The target is an Archease domain-containing protein from Actinomycetes.

Target sequence: MERRPARGHRNIPHTADVRIEAWAPDREGCVAEAVTALVDTFVDTTGAAADGETDFRVPPGADADLLVGVLDEVIFRMETAGELPLETEVRAAGDGGLAVRWRTTGTDAVELVGAVPKAVSLHELCFAAESAGWRCAVTLDV

Starting minibinder sequence: HVGIYEETLILSDGKEILKKPVDLESEEHLELTKKHFELRAEKYRKHAEENGLKLNARFKKIA

This is the structural model for those sequences.
Amino acid sequence: MERRPARGHRNIPHTADVRIEAWAPDREGCVAEAVTALVDTFVDTTGAAADGETDFRVPPGADADLLVGVLDEVIFRMETAGELPLETEVRAAGDGGLAVRWRTTGTDAVELVGAVPKAVSLHELCFAAESAGWRCAVTLDV
Amino acid sequence: HVGIYEETLILSDGKEILKKPVDLESEEHLELTKKHFELRAEKYRKHAEENGLKLNARFKKIA
């Protein structure tokens, strides 16, 4: 007889955030590794071959601004152009920003294997030089 | 803890790019989050205009 109360509410569980970590001997390498880590959370890149290339600049900013700017571009290009970076080259630009070059593939050429990120979360963002090189830790909203 | 904010990016054709609350713990996190929300909004706005669409972008405290 009884199905559901005439009034009610509930919380529905949602996907937990994903956290990545990356490191390298220098800042630019650490940013490049972070891009790889981001893509690896939701893409199986085994055997994938790049068939495109693009570049972009990140405007001058603090180190955290630079990292977030690059990671935001991954999500932006995935959503707007169906592009995913397979190889990332990062160089300091002379103005305090970054110059980034990607070799890319299409989202239709790879298998998606995890939750697709919607945004970079700044919660507990870490990006700094340490004694043995640079390290970052970044939370992704999925 | 400075509050819960909602980030909203919705295209005029109804596509919801982002609509999610964020719990901001400090004024520093608020400033950084707002800065990057605005940078993202500008990129999506330019993309929307190139496709004959408009972007509704809101960054609003909700709690």
């Amino acid at each position: 007889m009884e199905r559901r109360p005439a009034r009610g509410h509930r919380n529905i569980p949602h996907t937990a955030d994903v956290r990545i970590e990356a490191w390298a001997p220098d800042r630019e390498g650490c940013v490049a590794e972070a891009v790889t880590a981001l893509v690896d959370t939701f893409v199986d890149t085994t055997g994938a071959a790049a068939d495109g290339e693009t570049d972009f600049r990140v405007p001058p900013g603090a180190d955290a601004d630079l990292l977030v700017g690059v990671l935001d571009e991954v999500i932006f290009r995935m959503e707007t152009a169906g592009e995913l970076p397979l190889e990332t080259e990062v160089r300091a630009a002379g103005d305090g920003g970054l110059a980034v070059r990607w070799r890319t593939t299409g989202t239709d050429a790879v298998e998606l294997v995890g939750a697709v990120p919607k945004a970079v979360s700044l919660h507990e963002l870490c990006f700094a030089a340490e004694s043995a090189g640079w390290r970052c830790a970044v939370t992704l909203d999925v | 803890h400075v509050g819960i904010y909602e980030e909203t990016l919705i295209l005029s054709d109804g596509k919801e790019i982002l609509k999610k609350p964020v719990d901001l713990e400090s004024e520093e996190h608020l400033e950084l989050t707002k800065k990057h929300f605005e940078l993202r909004a500008e990129k999506y706005r330019k993309h929307a205009e190139e496709n004959g669409l408009k972007l509704n972008a809101r960054f609003k405290k909700i709690a």

Every structure and outcome described here is a computational prediction, and none has been confirmed by experiment.

The first mutant is H36F, in the binder's helix, where the histidine hydrogen bonds to target D65 and rests against D65 and V68. The mutation renders the binder far less potent in predicted binding, so the starting design remains the incumbent. The phenylalanine still lies against target D65 and V68 and reaches L122, while binder R40 and K43 gain salt bridges to target D72. The hydrogen bond is gone, however, which suggests that this position needs a polar group to pair with a nearby acid.

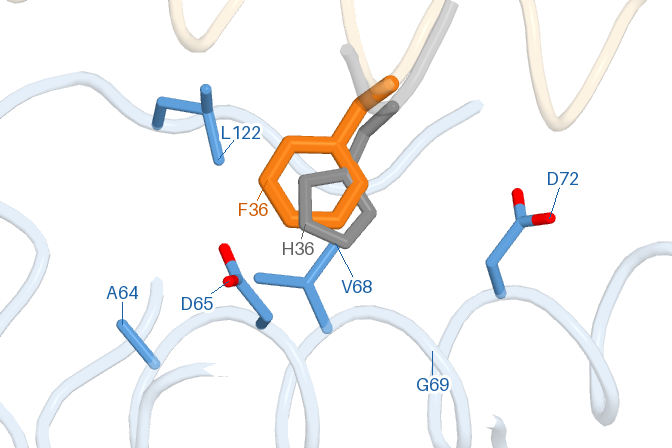
H36F near target D65, V68, D72 and L122, with the old side chain in gray, the new one in orange and target residues in blue. Throughout, dashed lines are the polar contacts of just the one model drawn; the description keeps to bonds found in a majority of the models.

E7R reverses the charge of a residue in the binder's first strand that has no lasting contact with the target. This variant is predicted to engage the target far more strongly than the incumbent does, and takes its place. The arginine forms a salt bridge with target D141, and binder K15 gains a hydrogen bond to the backbone of target E79. Replacing an acid near D141 with a base probably turns repulsion into attraction.

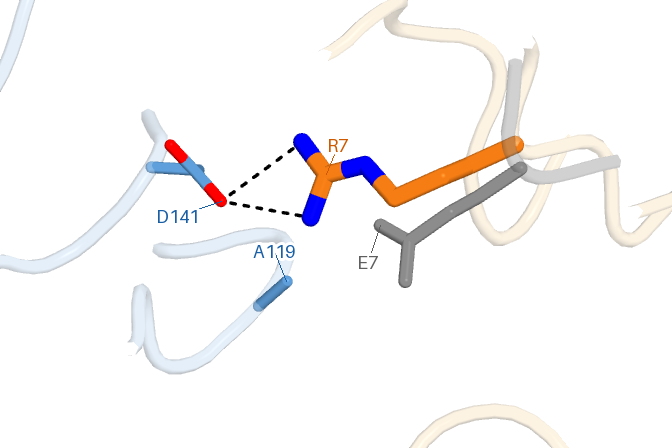
E7R beside target A119 and D141.

Y44H changes a helix tyrosine that lies against target F76 and T80. For this variant, the predicted strength of binding shrinks sharply. The histidine keeps F76 and both touches and hydrogen bonds to target E79, but loses T80. Binder R40 also pairs with that glutamate as K15 lets go of it, and binder K20 loses its salt bridge to target D17. A smaller, more polar ring seems to cover the surface around F76 poorly.

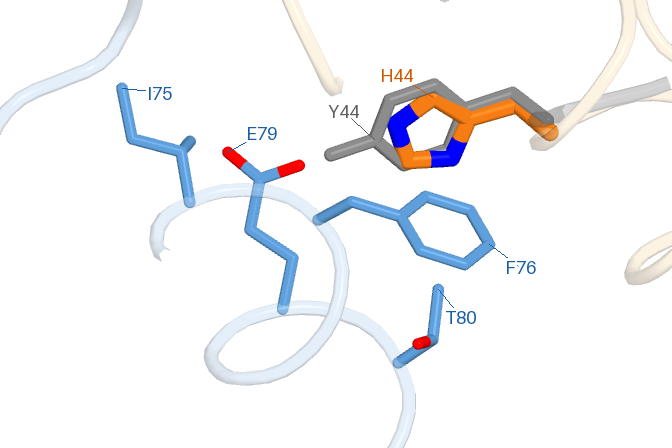
Y44H with target I75, F76, E79 and T80.

L39T replaces a helix leucine that makes no consistent contact with the target. Predicted affinity turns out higher, and L39T joins E7R in the incumbent. The threonine makes no consistent contact either, but binder H36 moves its hydrogen bond and packing from target D65 to D72. Binder K35 loses its salt bridge to target D65, and binder K15 settles against target E79. The benefit is presumably indirect, perhaps through a small adjustment in how the helix sits.

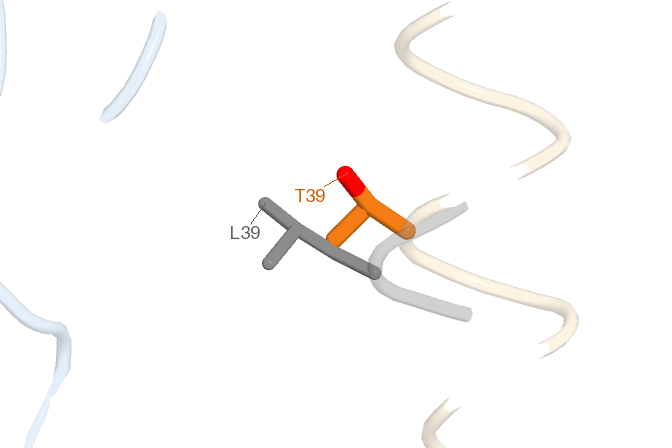
L39T, with no target residue near enough to be shown.

R7Y replaces the strand arginine that pairs with target D141. It renders the binder much less potent at binding in the prediction. The tyrosine hydrogen bonds to D141, and binder K20 gains a salt bridge to the same aspartate, while binder K15 and I17 lose contacts with target E79. Together with E7R, this suggests that position 7 needs a positive charge, for which a neutral hydrogen bond is a poor substitute.

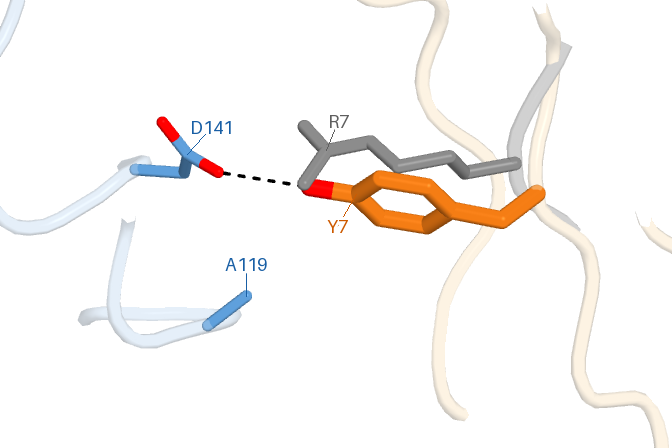
R7Y beside target A119 and D141.

K15N alters a binder loop lysine that leans on target E79, forms a salt bridge with it and hydrogen bonds to its backbone. The variant is expected to engage the target about as strongly as the incumbent does, and is not carried forward. The asparagine keeps only the backbone hydrogen bond, so the salt bridge and packing appear to add little.

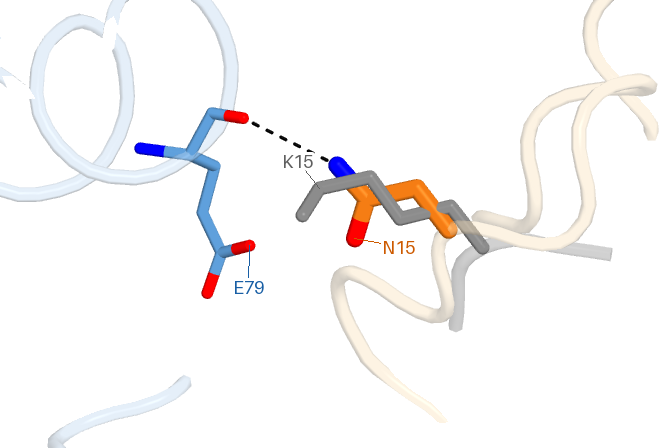
K15N next to target E79.

Y44N puts a short amide in place of the helix tyrosine that covers target F76 and T80. The computed strength of binding falls steeply. The asparagine touches only F76, and binder K15 and I17 lose contacts with target E79. New contacts from binder R40 to target E79 and from binder H29 to target H123 do not compensate. As with histidine, the likely cost is the loss of a broad nonpolar face.

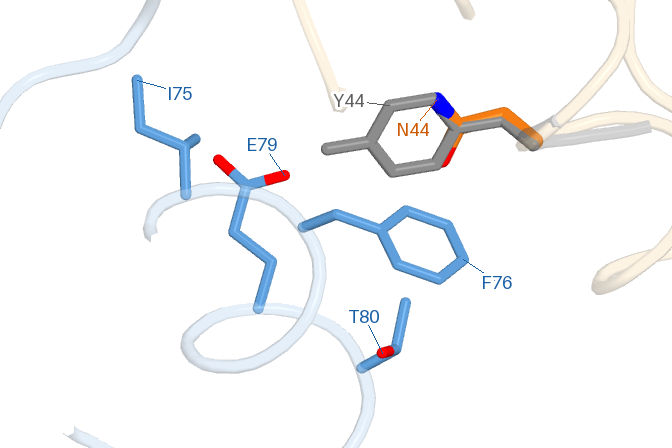
Y44N with target I75, F76, E79 and T80.

L18A/E25D/H47Y changes a second-strand leucine resting on target K118 and A119, a loop glutamate with no stable contact, and a helix histidine lying against target F76 and T80. Modelled affinity turns out far lower. The binder shifts on the target, with Y47 still against F76 and T80 and A18 making a backbone hydrogen bond to target E79. Binder E6 and K19 pick up target K118, and binder K20 pairs with target D141 as R7 loses it. Losing the R7 salt bridge may contribute, but the effects of the three mutations cannot be separated.

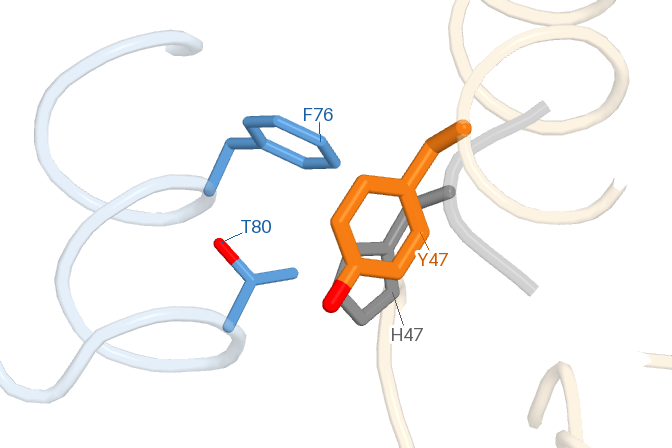
H47Y beside target F76 and T80.

I17L/H29M/R40V alters the binder's second strand and helix. I17 rests on target E79, H29 grazes target H123, and R40 lies against target D72 and A119 while hydrogen bonding to the backbone of K118. The combination renders the binder more potent in predicted binding, and all three mutations enter the incumbent. L17 keeps the E79 contact, M29 settles on target L122, and V40 only brushes D72. Binder Y44 now reaches target E79 too, while binder K15 and L18 give up some packing. Added nonpolar contact may outweigh the arginine's lost interactions, though no single mutation can be credited.

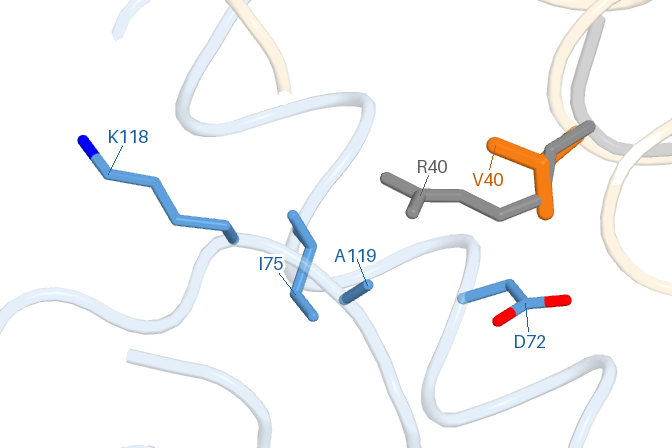
R40V among target D72, I75, K118 and A119.

Y44F removes the hydroxyl from the ring that now spans target F76, E79 and T80. This variant engages the target about as strongly as the incumbent in the prediction, and tyrosine stays. The phenylalanine keeps the same partners, which suggests that the ring does the work and the hydroxyl is dispensable.

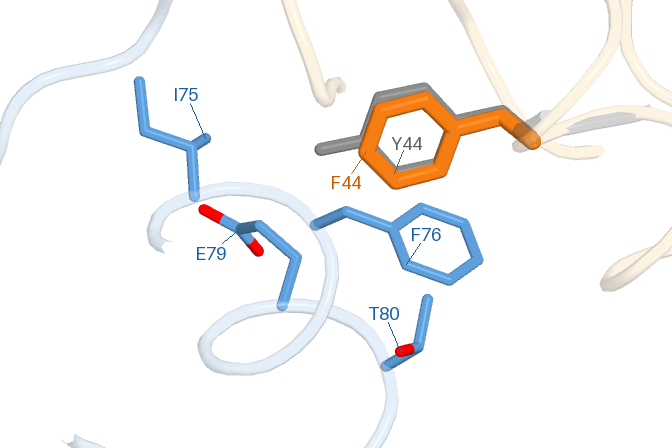
Y44F with target I75, F76, E79 and T80.

K15T/L18F/L32R replaces the loop lysine bonded to target E79, the strand leucine on target A119, and a helix leucine that skims target L122. For this variant, the predicted strength of binding shrinks. Binder T15 has no lasting contact, F18 spreads across target K118, A119 and D141, and R32 only grazes target L122 and L125. The lost bond to the E79 backbone, which K15N preserves, is one possible cause, but the added bulk at 18 or charge at 32 could equally be responsible.

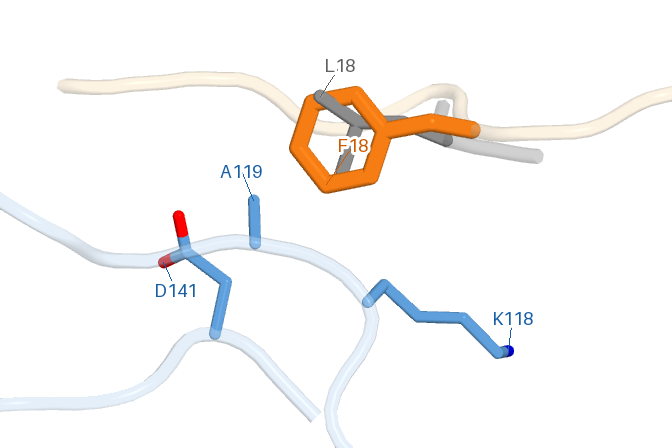
L18F beside target K118, A119 and D141.

In K20A/H36M/V40K, the outgoing strand lysine forms salt bridges with target D17 and D141. The histidine sits among target V68, D72 and V120 with a hydrogen bond to D72, and the valine brushes that same aspartate. Predicted affinity turns out much lower. Binder A20 scarcely reaches target T15, and M36 lies on target V68 and L122 with no hydrogen bond. Binder K40 pairs with target D72, bonds to the K118 backbone and touches A119, while binder P21 meets target P13 and H14. These gains probably fail to repay the polar interactions lost at 20 and 36, although the cost cannot be assigned to any one mutation.

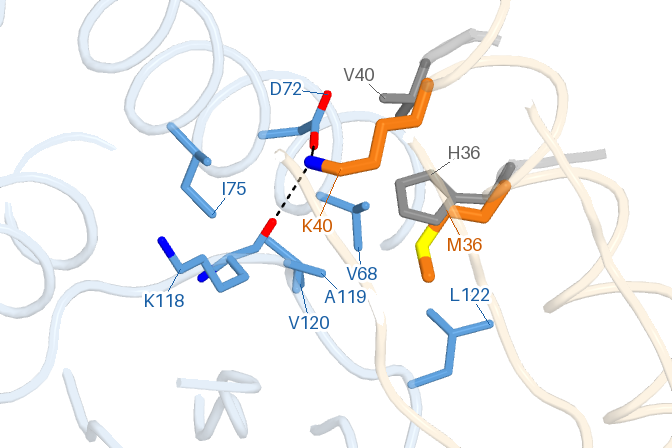
H36M and V40K near target V68, D72, K118, A119, V120 and L122.

T33W puts a large ring on the binder's helix, where threonine makes only glancing contact with target L122. It renders the binder neither more nor less potent in predicted binding, and is not kept. The tryptophan covers target S121, L122 and H123, but binder M29 loses L122, so one contact with this loop may simply replace another.

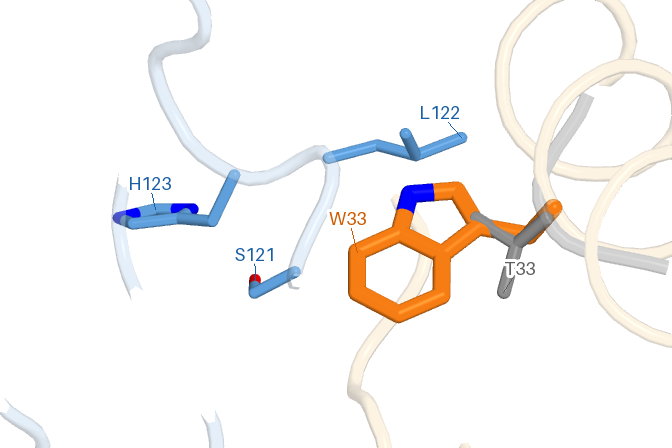
T33W against target S121, L122 and H123.

M29I/Y44W/H47D changes three helix residues: the methionine on target L122, the tyrosine on target F76, E79 and T80, and the histidine on F76 and T80. The variant is predicted to engage the target far less strongly than the incumbent does. It binds in a different arrangement, with W44 at target V68, V120 and L122, D47 at L122, and I29 just reaching T80. Changing both rings that cover F76 plausibly undermines the original placement, and the new contacts say little about each mutation alone.

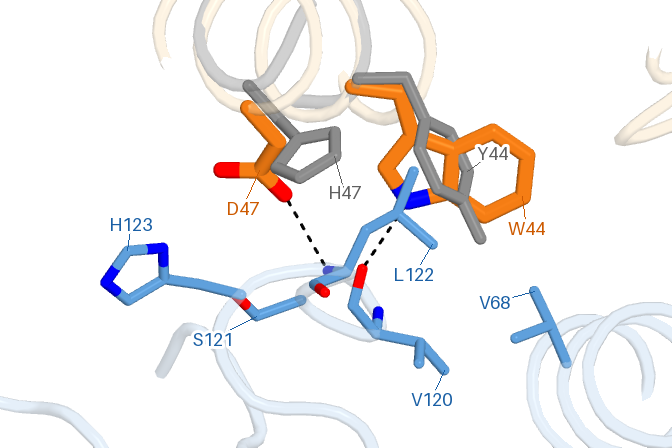
Y44W and H47D near target V68, V120 and L122, with the old binder laid onto the new pose.

H47M changes only the helix histidine that lies against target F76 and T80. The modelled strength of binding drops greatly. The methionine touches the same residues, but the binder shifts on the target. The contacts do not explain so large a loss, though the compact, polar ring may fix the helix's position better than a flexible chain can.

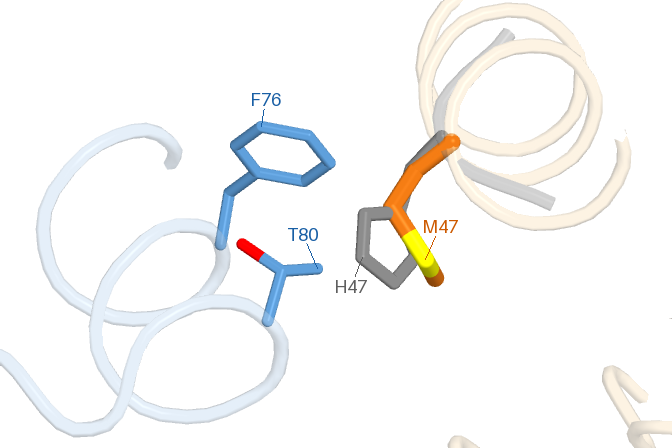
H47M beside target F76 and T80.

Y44V substitutes a small branched side chain for the tyrosine on target F76, E79 and T80. Computed affinity turns out lower. The valine reaches only F76, while binder L18 regains contact with target K118. The loss is milder than with histidine or asparagine, although those are compared with earlier incumbents. Nonpolar character seems to preserve part of the interaction, with a ring needed to span the patch.

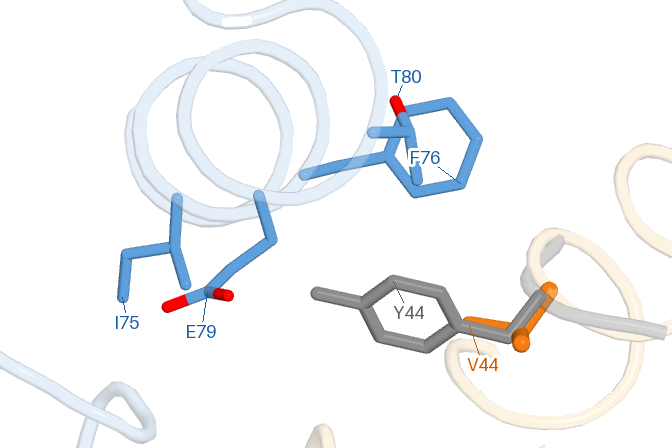
Y44V with target I75, F76, E79 and T80.

M29L exchanges the helix methionine on target L122 for another nonpolar residue. It leaves the binder's predicted potency at binding about where it was, and methionine stays. The leucine touches both L122 and H123 of the target, so either side chain appears adequate for this loop.

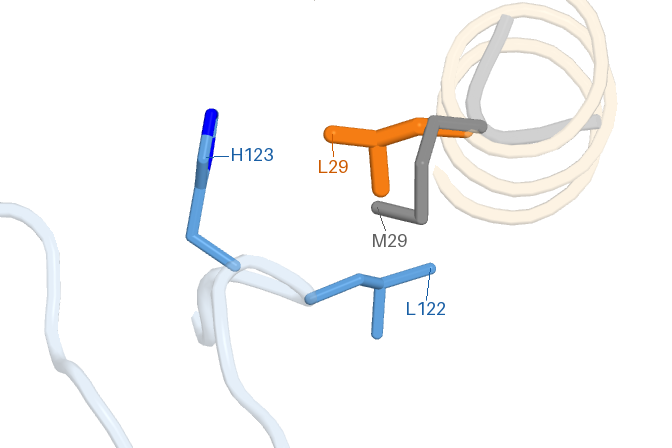
M29L beside target L122 and H123.

L32I moves the branch point of the helix residue that skims target L122. This variant is expected to engage the target about as strongly as the incumbent, which keeps its leucine. The isoleucine sits more fully against L122, again suggesting that extra contact there brings little.

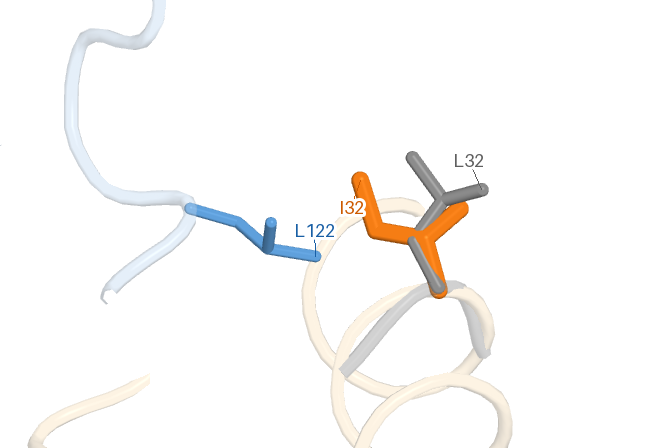
L32I next to target L122.

E25L removes the charge from a binder loop residue with no stable target contact. The predicted strength of binding persists, and the incumbent is unchanged. The leucine finds no lasting partner either, so the position probably lies outside the working interface.

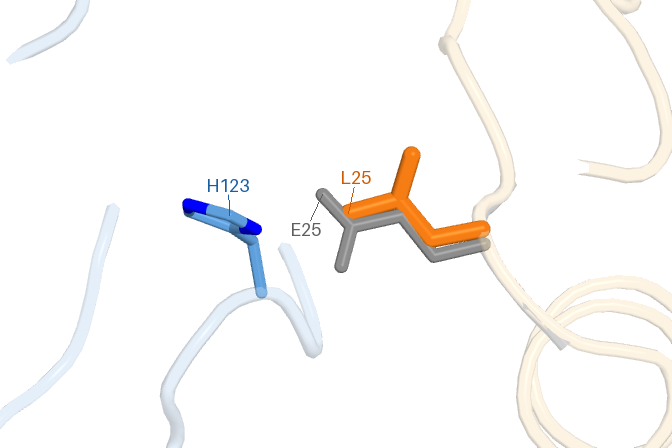
E25L with target H123.

The best design overall is E7R/I17L/H29M/L39T/R40V, which has a confidently modelled interface and is predicted to bind far more strongly than the starting design.

Final sequence: HVGIYERTLILSDGKELLKKPVDLESEEMLELTKKHFETVAEKYRKHAEENGLKLNARFKKIA

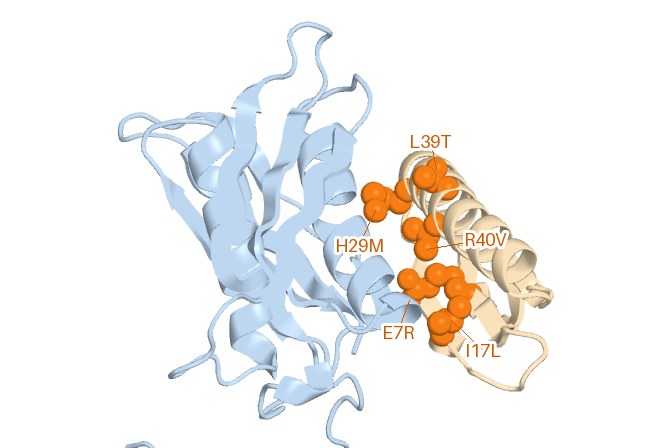
The final complex, with the target in pale blue, the binder in pale orange and the side chains that differ from the start as orange spheres.

The predictions favor a binder whose strands present positive charge to the target's acids, with R7 paired to target D141 and K20 to target D17 and D141. The evidence is clearest at position 7, where glutamate and tyrosine both fare far worse than arginine, whereas K20 is changed only in combination. On the binder's helix, they favor tyrosine or phenylalanine at 44 and histidine at 47 over target F76 and T80. They also favor histidine at 36, which can rest on target V68 while hydrogen bonding to D72. Binder K43 contacts target E73 and F76, but its importance is untested.

Threonine is preferred to leucine at binder position 39, apparently indirectly, and L17, M29 and V40 are supported as a set. Position 15 accepts asparagine, which keeps the bond to the target E79 backbone, and position 25 accepts leucine. Further packing around target L122 and H123 from binder positions 29, 32 or 33 brings no predicted gain. The changes to avoid are removing the positive charge at 7, placing a small or strongly polar side chain at 44, and trading either H36 or H47 for a nonpolar residue, even one that keeps much of the same packing.